# Designing a nanobody against TusC

The target was the sulfurtransferase complex subunit TusC, from Gammaproteobacteria.

Target sequence: MKSVLYLIRRPPNTLADETTDLMLVSGVFEQPTSVLFLDDGVYQLVGLENRQSSIKALPTYGISELHVAVESLDKRGLAPDAIDVDVHLTSPEGVRKLIATHDIVLND

Starting nanobody, numbered sequentially along the chain: EVQLVESGGGLVQAGESLRLSCAASGSISNSLFVGWYRQPPGKQREGVAAILSNGRPHYAESVKGRFAISKANAKNTVYLQMNSLRPEDTAVYYCKVAYGFNPYWGQGTQVTVSS

Folding the sequences together gives this model.
């Protein structure tokens, strides 16, 4: 079965909820799936207590490979301890490797 | 704790239809998703259809246009209407209902499609 990488670049919005639903569907159907939050997408990982979001449920439903681009956090002044979900802190080299090793790469 | 009981399986000929039911012992209206999975003989279990919390159904490519998932919240029941059945649809079919971090599975119901 082909592996899928979701690239999440957009901040929280109504379309982000639909994208999270697609990720949950991927996990429900047991497709090998990774998620990388980068650019403004890193804002989807903070303030989850103040939003109804399914991002915290992703690992329970088979999506345990969650990544955040460290460079995107640094550029935005976000500390890793502000992130409300368990994610891998991923270097620019790690980002390139993720993209290169997945069969399908989807952008939000 | 929620218990799920599947029913409606059986032996049918190719081209016929079956309707599977999954009765839940608790409310399904606030579930994160409800879904159907199947395990063909000698193969790994695979997803068939799901309804997410936004009410949208999703299907595996192999069943699109032939199968329809639905739910009746008032009856705490999930359905799978299976039309135009093929021998490759032969499997044990399982219902799954997920509440946040707690997914629940049914016991499975056998569907056998002969040519």
């Amino acid at each position: 079965m082909k592996s899928v990488l979701y690239l999440i670049r957009r901040p929280p919005n109504t379309l982000a909820d639909e994208t999270t639903d697609l990720m949950l569907v991927s996990g429900v159907f047991e497709q090998p799936t990774s998620v990388l939050f980068l650019d403004d997408g890193v804002y989807q990982l903070v303030g989850l207590e103040n939003r109804q979001s399914s991002i915290k449920a992703l690992p329970t439903y088979g999506i345990s490979e969650l990544h955040v681009a460290v460079e995107s956090l640094d550029k935005r002044g976000l500390a890793p301890d502000a992130i409300d979900v368990d994610v891998h802190l991923t270097s620019p080299e790690g980002v390139r490797k993720l993209i290169a090793t997945h069969d399908i790469v989807l952008n939000d | 704790e929620v218990q799920l009981v599947e029913s409606g399986g059986g032996l049918v000929q190719a081209g016929e239809s079956l309707r599977l039911s999954c009765a839940a012992s608790g409310s399904i209206s606030n579930s994160l998703f409800v879904g159907w999975y199947r395990q063909p003989p000698g193969k790994q279990r695979e997803g068939v259809a799901a309804i997410l919390s936004n009410g949208r159904p999703h299907y595996a490519e192999s069943v699109k246009g032939r199968f329809a998932i639905s739910k009746a919240n008032a009856k705490n029941t999930v359905y799978l209407q299976m039309n135009s059945l093929r021998p490759e649809d032969t499997a044990v079919y399982y219902c799954k209902v997920a509440y946040g971090f707690n997914p629940y599975w049914g016991q499975g119901t056998q569907v056998t499609v002969s040519s």

All structures and effects described here were computed by prediction, and none was measured.

## Side chains of CDR1 and CDR2

The first mutant had serine in place of the binder's Asn54, and its hold on the target was predicted to loosen relative to the starting design, the initial reference. Asn54, in CDR2, had formed a hydrogen bond with the target's Asp21. The mutant had no reliable binding pose, perhaps because serine was too short to reach that carboxylate.

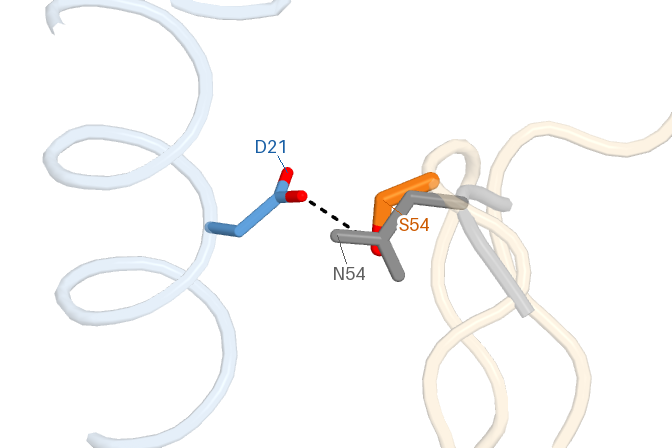
Serine in place of Asn54 near the target's Asp21, with the old side chain gray, the new one orange and target residues blue, as in all the close-ups. The close-ups each come from a single predicted structure, whose polar contacts are dashed; some don't hold up in repeat predictions, and the text doesn't count them.

Serine in place of Phe33, in CDR1, amounted to a predicted setback. The phenyl ring had rested against the target's Val28 and Tyr61, and without it the binder could not be placed with confidence. A small polar side chain probably left that hydrophobic surface uncovered.

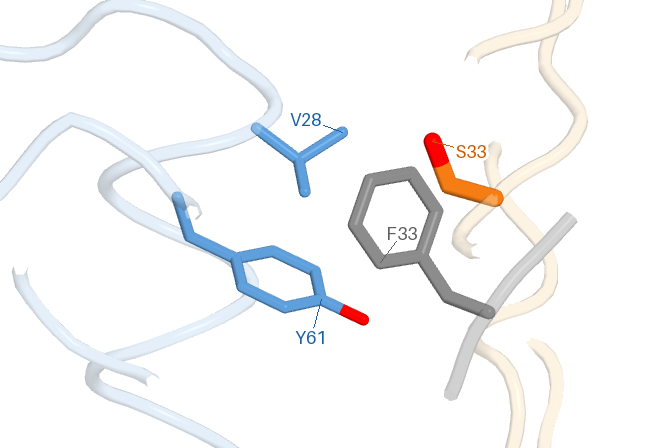
Serine in place of Phe33, with the target's Val28 and Tyr61.

With arginine in place of Asn54 and serine in place of Asn102, predicted binding worsened. Asn54 had bonded to the target's Asp21, while Asn102, in CDR3, had only grazed the target's Tyr61. No dependable pose emerged, and the loss could not be assigned to either edit.

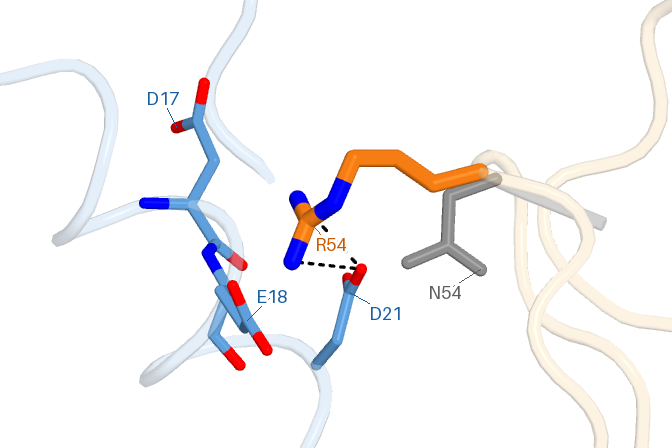
Arginine in place of Asn54, with the target's Asp17, Glu18 and Asp21.

The effect of leucine in place of Phe33 together with glutamine in place of Ala50 was detrimental to computed affinity. Phe33 had lain against the target's Val28 and Tyr61, and Ala50, in CDR2, had just reached its Val28 and Phe29. The mutant's pose was uncertain. Losing the ring or crowding a polar amide into this nonpolar area could each have been responsible.

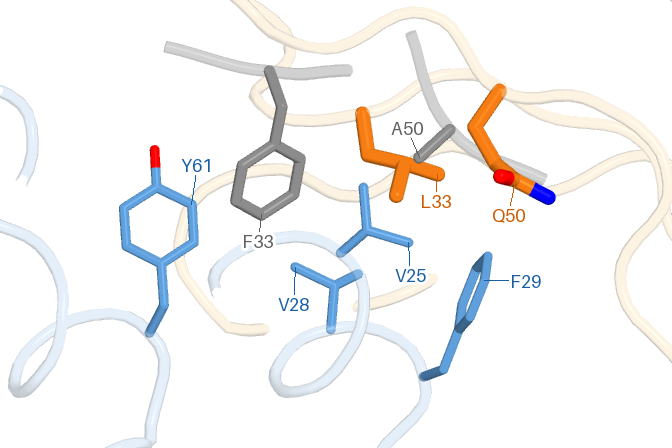
Leucine in place of Phe33 and glutamine in place of Ala50, with the target's Val25, Val28, Phe29 and Tyr61.

Introducing alanine in place of Leu52 and phenylalanine in place of Tyr99 lowered the predicted affinity. Leu52, in CDR2, had covered the target's Asp21 and Val25, whereas Tyr99, in CDR3, had little contact with its Tyr61. No reliable pose was found. The loss of leucine's bulk was a plausible cause, though the edits were not separated.

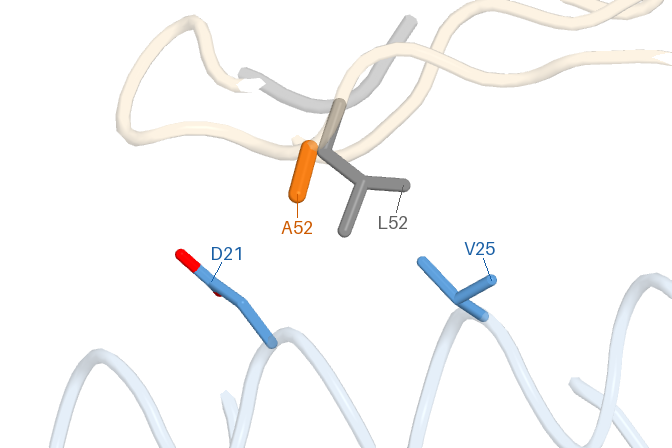
Alanine in place of Leu52, with the target's Asp21 and Val25.

## The target's helical surface from Asp17 to Phe29

Given tyrosine in place of His58 and leucine in place of Gly100, the binder's hold was predicted to tighten, and this mutant became the reference. In CDR2, His58 had touched the target's Val25, and the larger tyrosine reached Phe29 as well. In CDR3, Leu100 only brushed the target's Ala57 and Tyr61, and the backbone hydrogen bond to Tyr61 passed from the binder's Gly100 to its Tyr99.

Elsewhere, the binder's Ala60 gained contact with the target's Phe29, and its Lys96 with Tyr61. The framework residue Tyr37 lost both its packing and its hydrogen bond to the target's Val28. Broader hydrophobic coverage may have explained the gain, but neither edit could be credited alone.

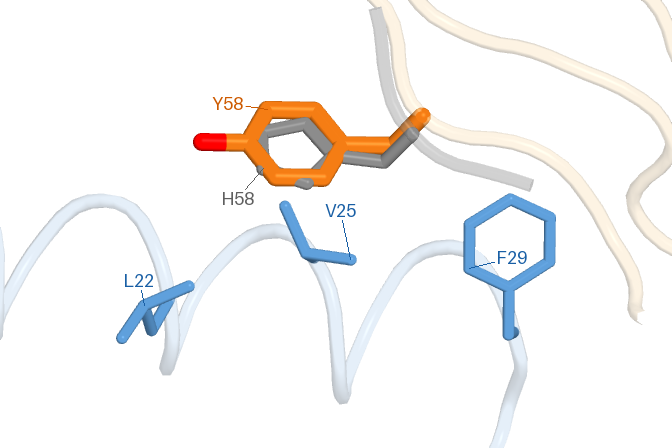
Tyrosine in place of His58, with the target's Leu22, Val25 and Phe29.

Arginine in place of Asn54, now by itself, was a predicted improvement and was carried into the reference. Asn54 had by then been left in only faint contact with the target's Asp21. Arginine lay against Asp17 and Asp21 and formed a salt bridge with the latter, while the binder's Tyr37 returned to the target's Val28. A long, positive side chain evidently suited this acidic patch. The same edit had been part of an earlier setback, so its value probably depended on the residues around it.

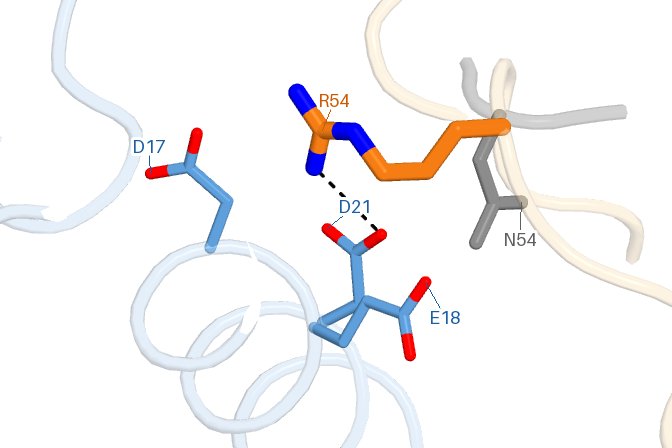
Arginine in place of Asn54, with the target's Asp17, Glu18 and Asp21.

## Around the target's Tyr61 and Phe29

With valine in place of Ala98, in CDR3, predicted binding worsened sharply. Alanine's methyl group had sat against the target's Tyr61, and the valine mutant had no trustworthy pose. The space probably could not take a larger, branched side chain.

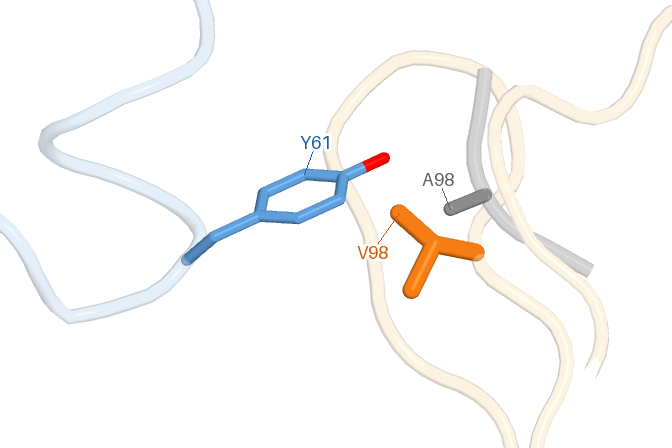
Valine in place of Ala98, with the target's Tyr61.

The effect of lysine in place of Arg54 with tyrosine in place of Ala98 was strongly detrimental to modelled affinity. Arg54 had engaged the target's Asp17 and Asp21, and Ala98 its Tyr61, but the mutant could not be placed reliably. Since even valine had been costly at position 98, crowding by tyrosine could have sufficed. Whether lysine could stand in for arginine remained open.

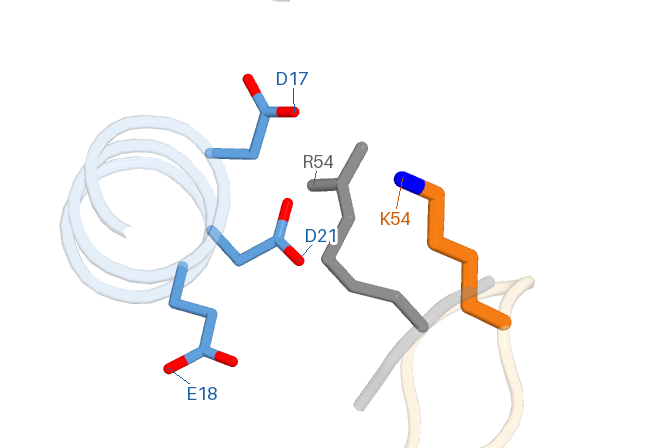
Lysine in place of Arg54, with the target's Asp17, Glu18 and Asp21.

Introducing lysine in place of Tyr58 greatly lowered the predicted affinity. In this reference the ring had spanned the target's Leu22, Val25 and Phe29. Lysine still touched Val25 and Phe29 but missed Leu22, and the binder's Phe101 lost contact with the target's Lys56. A flexible, charged chain was presumably a poor substitute for a broad ring on this hydrophobic patch.

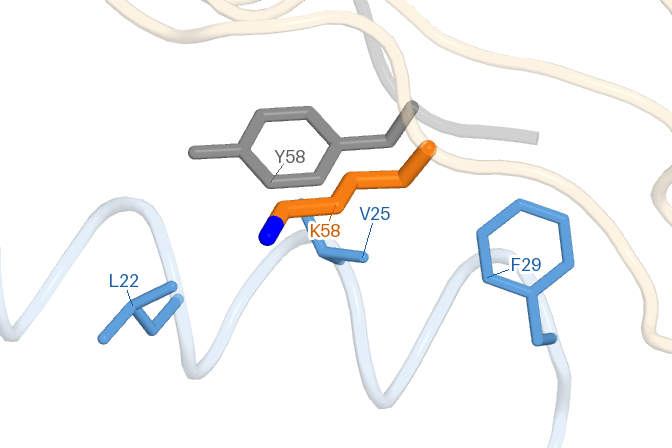
Lysine in place of Tyr58, with the target's Leu22, Val25 and Phe29.

With isoleucine in place of Lys96, in CDR3, the binder's hold was expected to loosen. Lysine had lain against the target's Tyr61, whereas isoleucine made no lasting contact, and the binder's Ala50 also parted from the target's Val28. Reach seemed to matter more here than hydrophobicity.

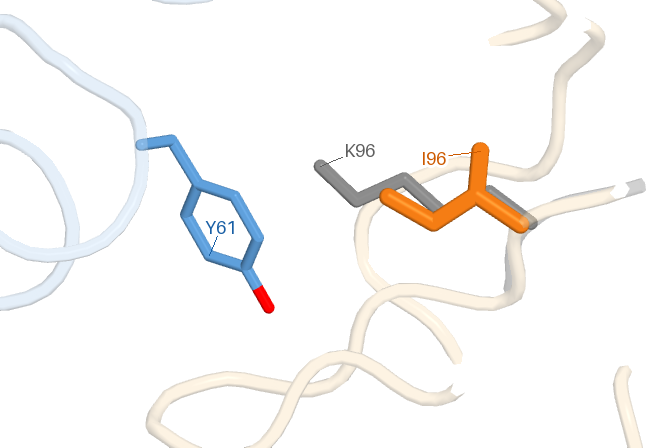
Isoleucine in place of Lys96, with the target's Tyr61.

Tyrosine in place of both Phe33 and Phe101 gave a predicted improvement, and both edits entered the reference. Tyr33 kept phenylalanine's contacts with the target's Val28 and Tyr61. In CDR3, Phe101 had rested on the target's Lys56, while Tyr101 only skimmed Lys56 and Thr60. The binder's Tyr37 again left the target's Val28. These contacts did not explain the gain, although the result fitted a preference for an aromatic ring at position 33.

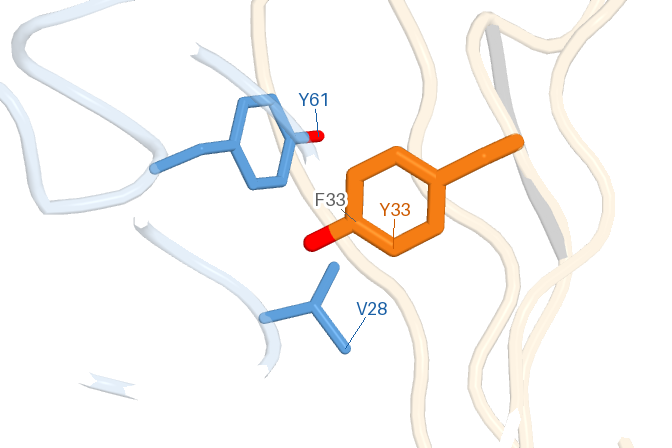
Tyrosine in place of Phe33, with the target's Val28 and Tyr61.

## CDR2 from Leu52 to Pro57

With valine in place of Leu52 and serine in place of Arg54, computed binding worsened greatly. Valine kept leucine's contact with the target's Asp21 but lost Val25. Serine made no persistent contact, giving up the packing against Asp17 and the salt bridge to Asp21. New contacts, from the binder's Tyr37 to the target's Val28 and from its Leu100 to the target's Gln52, did not compensate. Both shortened side chains may have contributed.

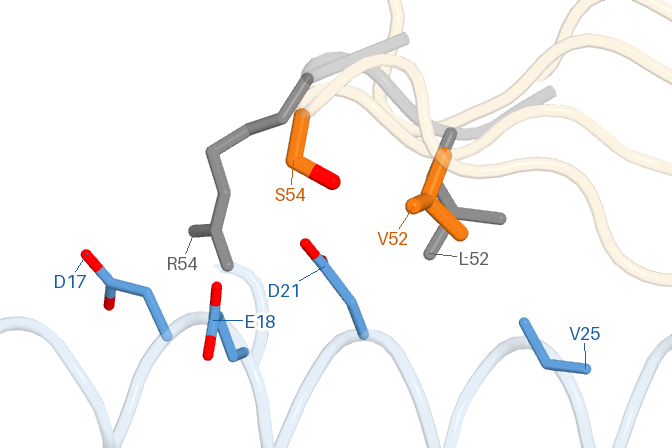
Valine in place of Leu52 and serine in place of Arg54, with the target's Asp17, Glu18, Asp21 and Val25.

The effect of asparagine in place of Leu52 and tyrosine in place of Arg54 was severely detrimental to predicted affinity. No reliable pose remained to replace the old contacts with the target's Asp17, Asp21 and Val25. The edits put a polar group where leucine had met Val25 and removed the charge that paired with Asp21, and either could have mattered.

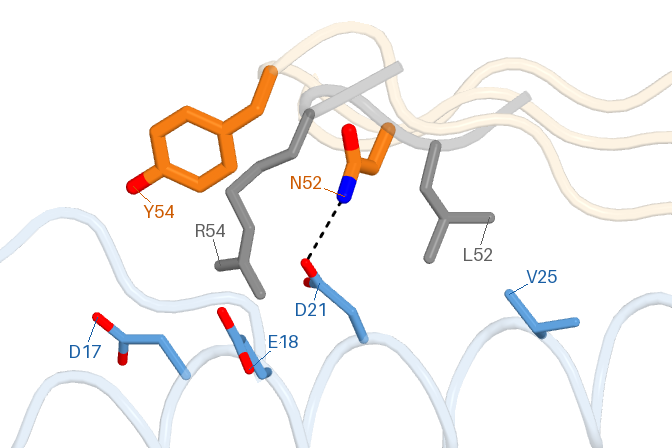
Asparagine in place of Leu52 and tyrosine in place of Arg54, with the target's Asp17, Glu18, Asp21 and Val25.

Introducing lysine in place of Arg56 and alanine in place of Pro57 lowered the expected affinity by a wide margin. Arg56 had formed a salt bridge with the target's Glu18 in the starting design, but neither position made stable contact in the reference or the mutant. The contacts therefore offered no explanation, though a change in the shape of CDR2 was possible.

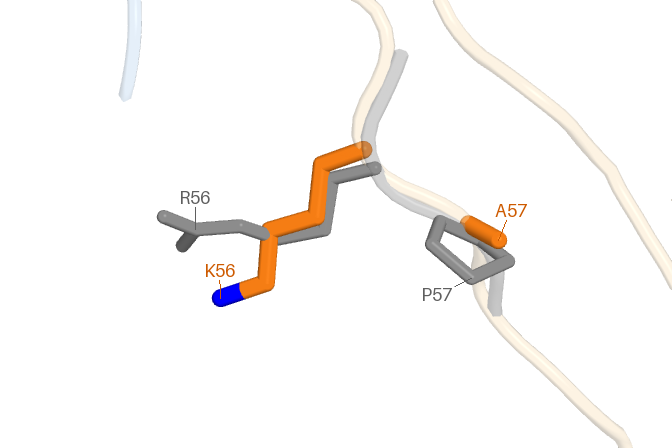
Lysine in place of Arg56 and alanine in place of Pro57, with no target residue near enough to draw.

## Positions across the three CDRs

With alanine in place of Ser31, in CDR1, the binder's hold was predicted to stay about the same, and the reference was kept. Neither residue touched the target consistently, so the hydroxyl appeared dispensable.

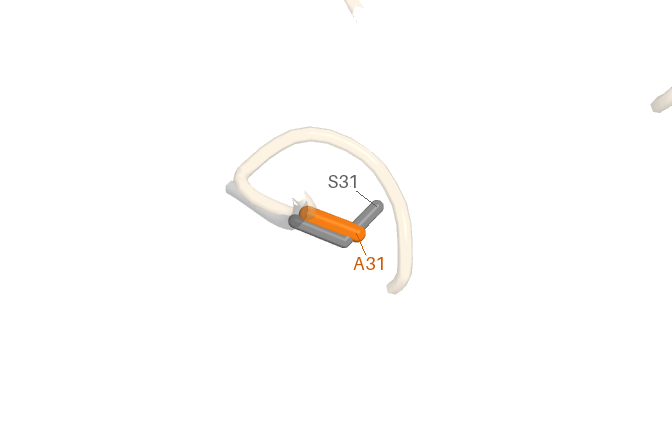
Alanine in place of Ser31, with no target residue near enough to draw.

Alanine in place of Ser31 combined with serine in place of Asn102 was a neutral change in the prediction and was not carried forward. Position 31 still made no steady contact, and Ser102 retained the backbone hydrogen bond that Asn102 made to the target's Tyr61. A bond made through the main chain can survive a change of side chain.

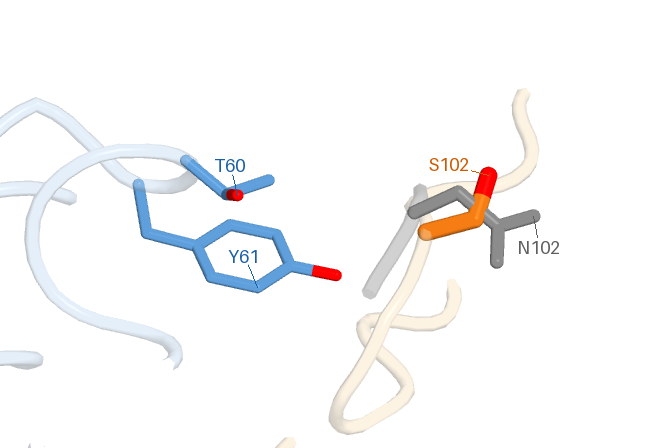
Serine in place of Asn102, with the target's Thr60 and Tyr61.

With lysine in place of Arg56 and serine in place of Asn102, predicted binding worsened substantially. Position 56 had no stable contact before or after, but the binder shifted and position 102 lost its bond to the target's Tyr61. The binder's Ala50, Leu52 and Tyr58 parted from the target's Val28, Asp21 and Leu22, respectively. In exchange, its Leu32 met the target's Thr60, and its Tyr33 and Tyr37 hydrogen-bonded to the backbones of Thr60 and Val28.

Ser102 had just been tolerated, and Lys56 had now appeared in two large losses. Suspicion thus fell on replacing Arg56, although that edit was never tested alone.

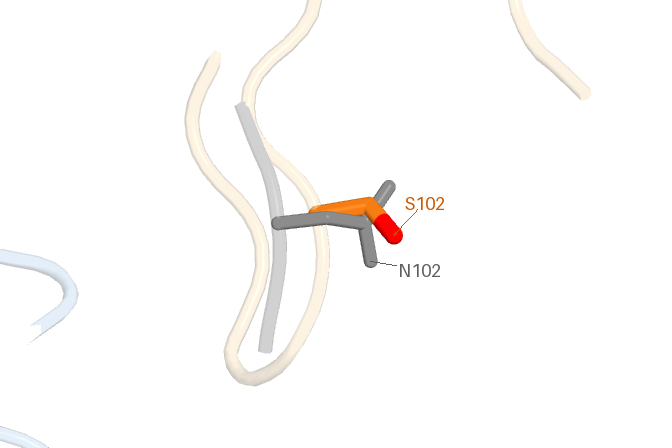
Serine in place of Asn102, with the old binder laid onto the new pose and no target residue near enough to draw.

The effect of arginine in place of both Leu52 and Tyr99 was highly detrimental to computed affinity. Leu52 had lain against the target's Asp21 and Val25, and Tyr99 had made a backbone hydrogen bond to its Tyr61. The mutant had no credible pose. Despite the nearby acids, a charged group at position 52 may have fitted poorly against Val25, though Arg99 could also have been responsible.

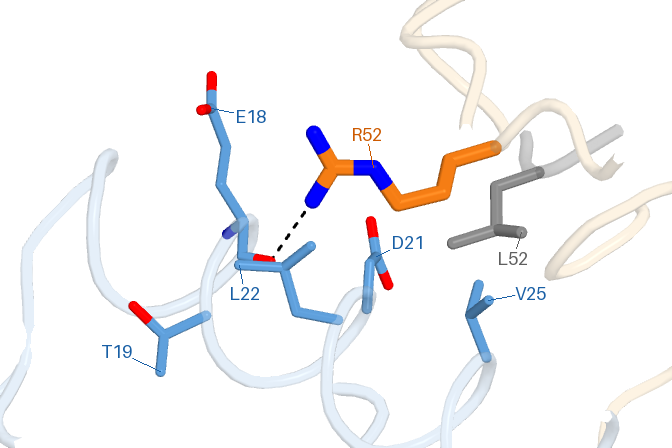
Arginine in place of Leu52, with the target's Glu18, Thr19, Asp21, Leu22 and Val25.

## The interface as a whole

The best design was the last reference, which carried Tyr33, Arg54, Tyr58, Leu100 and Tyr101. It was predicted to bind far better than the starting design, with a confidently modelled interface.

Final sequence: EVQLVESGGGLVQAGESLRLSCAASGSISNSLYVGWYRQPPGKQREGVAAILSRGRPYYAESVKGRFAISKANAKNTVYLQMNSLRPEDTAVYYCKVAYLYNPYWGQGTQVTVSS

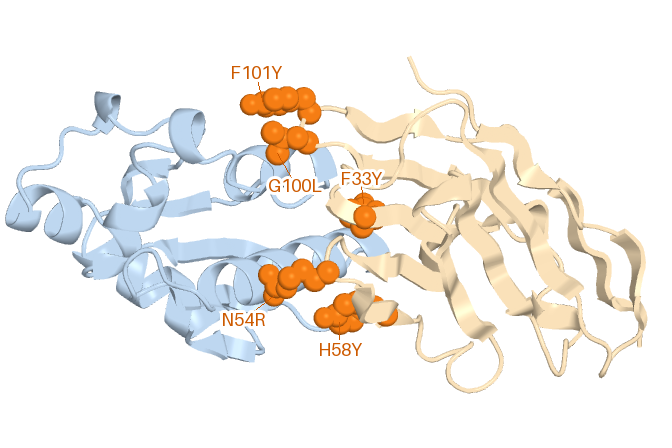
The final complex, with the target pale blue, the binder pale orange and the side chains that differ from the start as orange spheres.

The predictions favored a binder that covered the target's hydrophobic helical surface and placed a positive charge at its acidic end. In CDR2, that meant tyrosine at position 58 across the target's Leu22, Val25 and Phe29, leucine at 52 against Asp21 and Val25, and arginine at 54 paired with Asp21. The binder's small Ala50 and Ala60 met the target's Val28 and Phe29.

The other focus was the target's Tyr61. Here the predictions favored an aromatic ring at binder position 33, which also covered the target's Val28, together with a long lysine at 96 and a small alanine at 98. The binder's Leu32 and Pro103 added packing, and its residues 99 and 102 supplied backbone hydrogen bonds.

The clearest things to avoid were extra bulk at binder position 98, lysine at 58, isoleucine at 96 and serine at 33 or 54. Evidence from paired edits also favored leaving Leu52 and Arg56 alone, even though Arg56 made no steady contact with the target in the final design.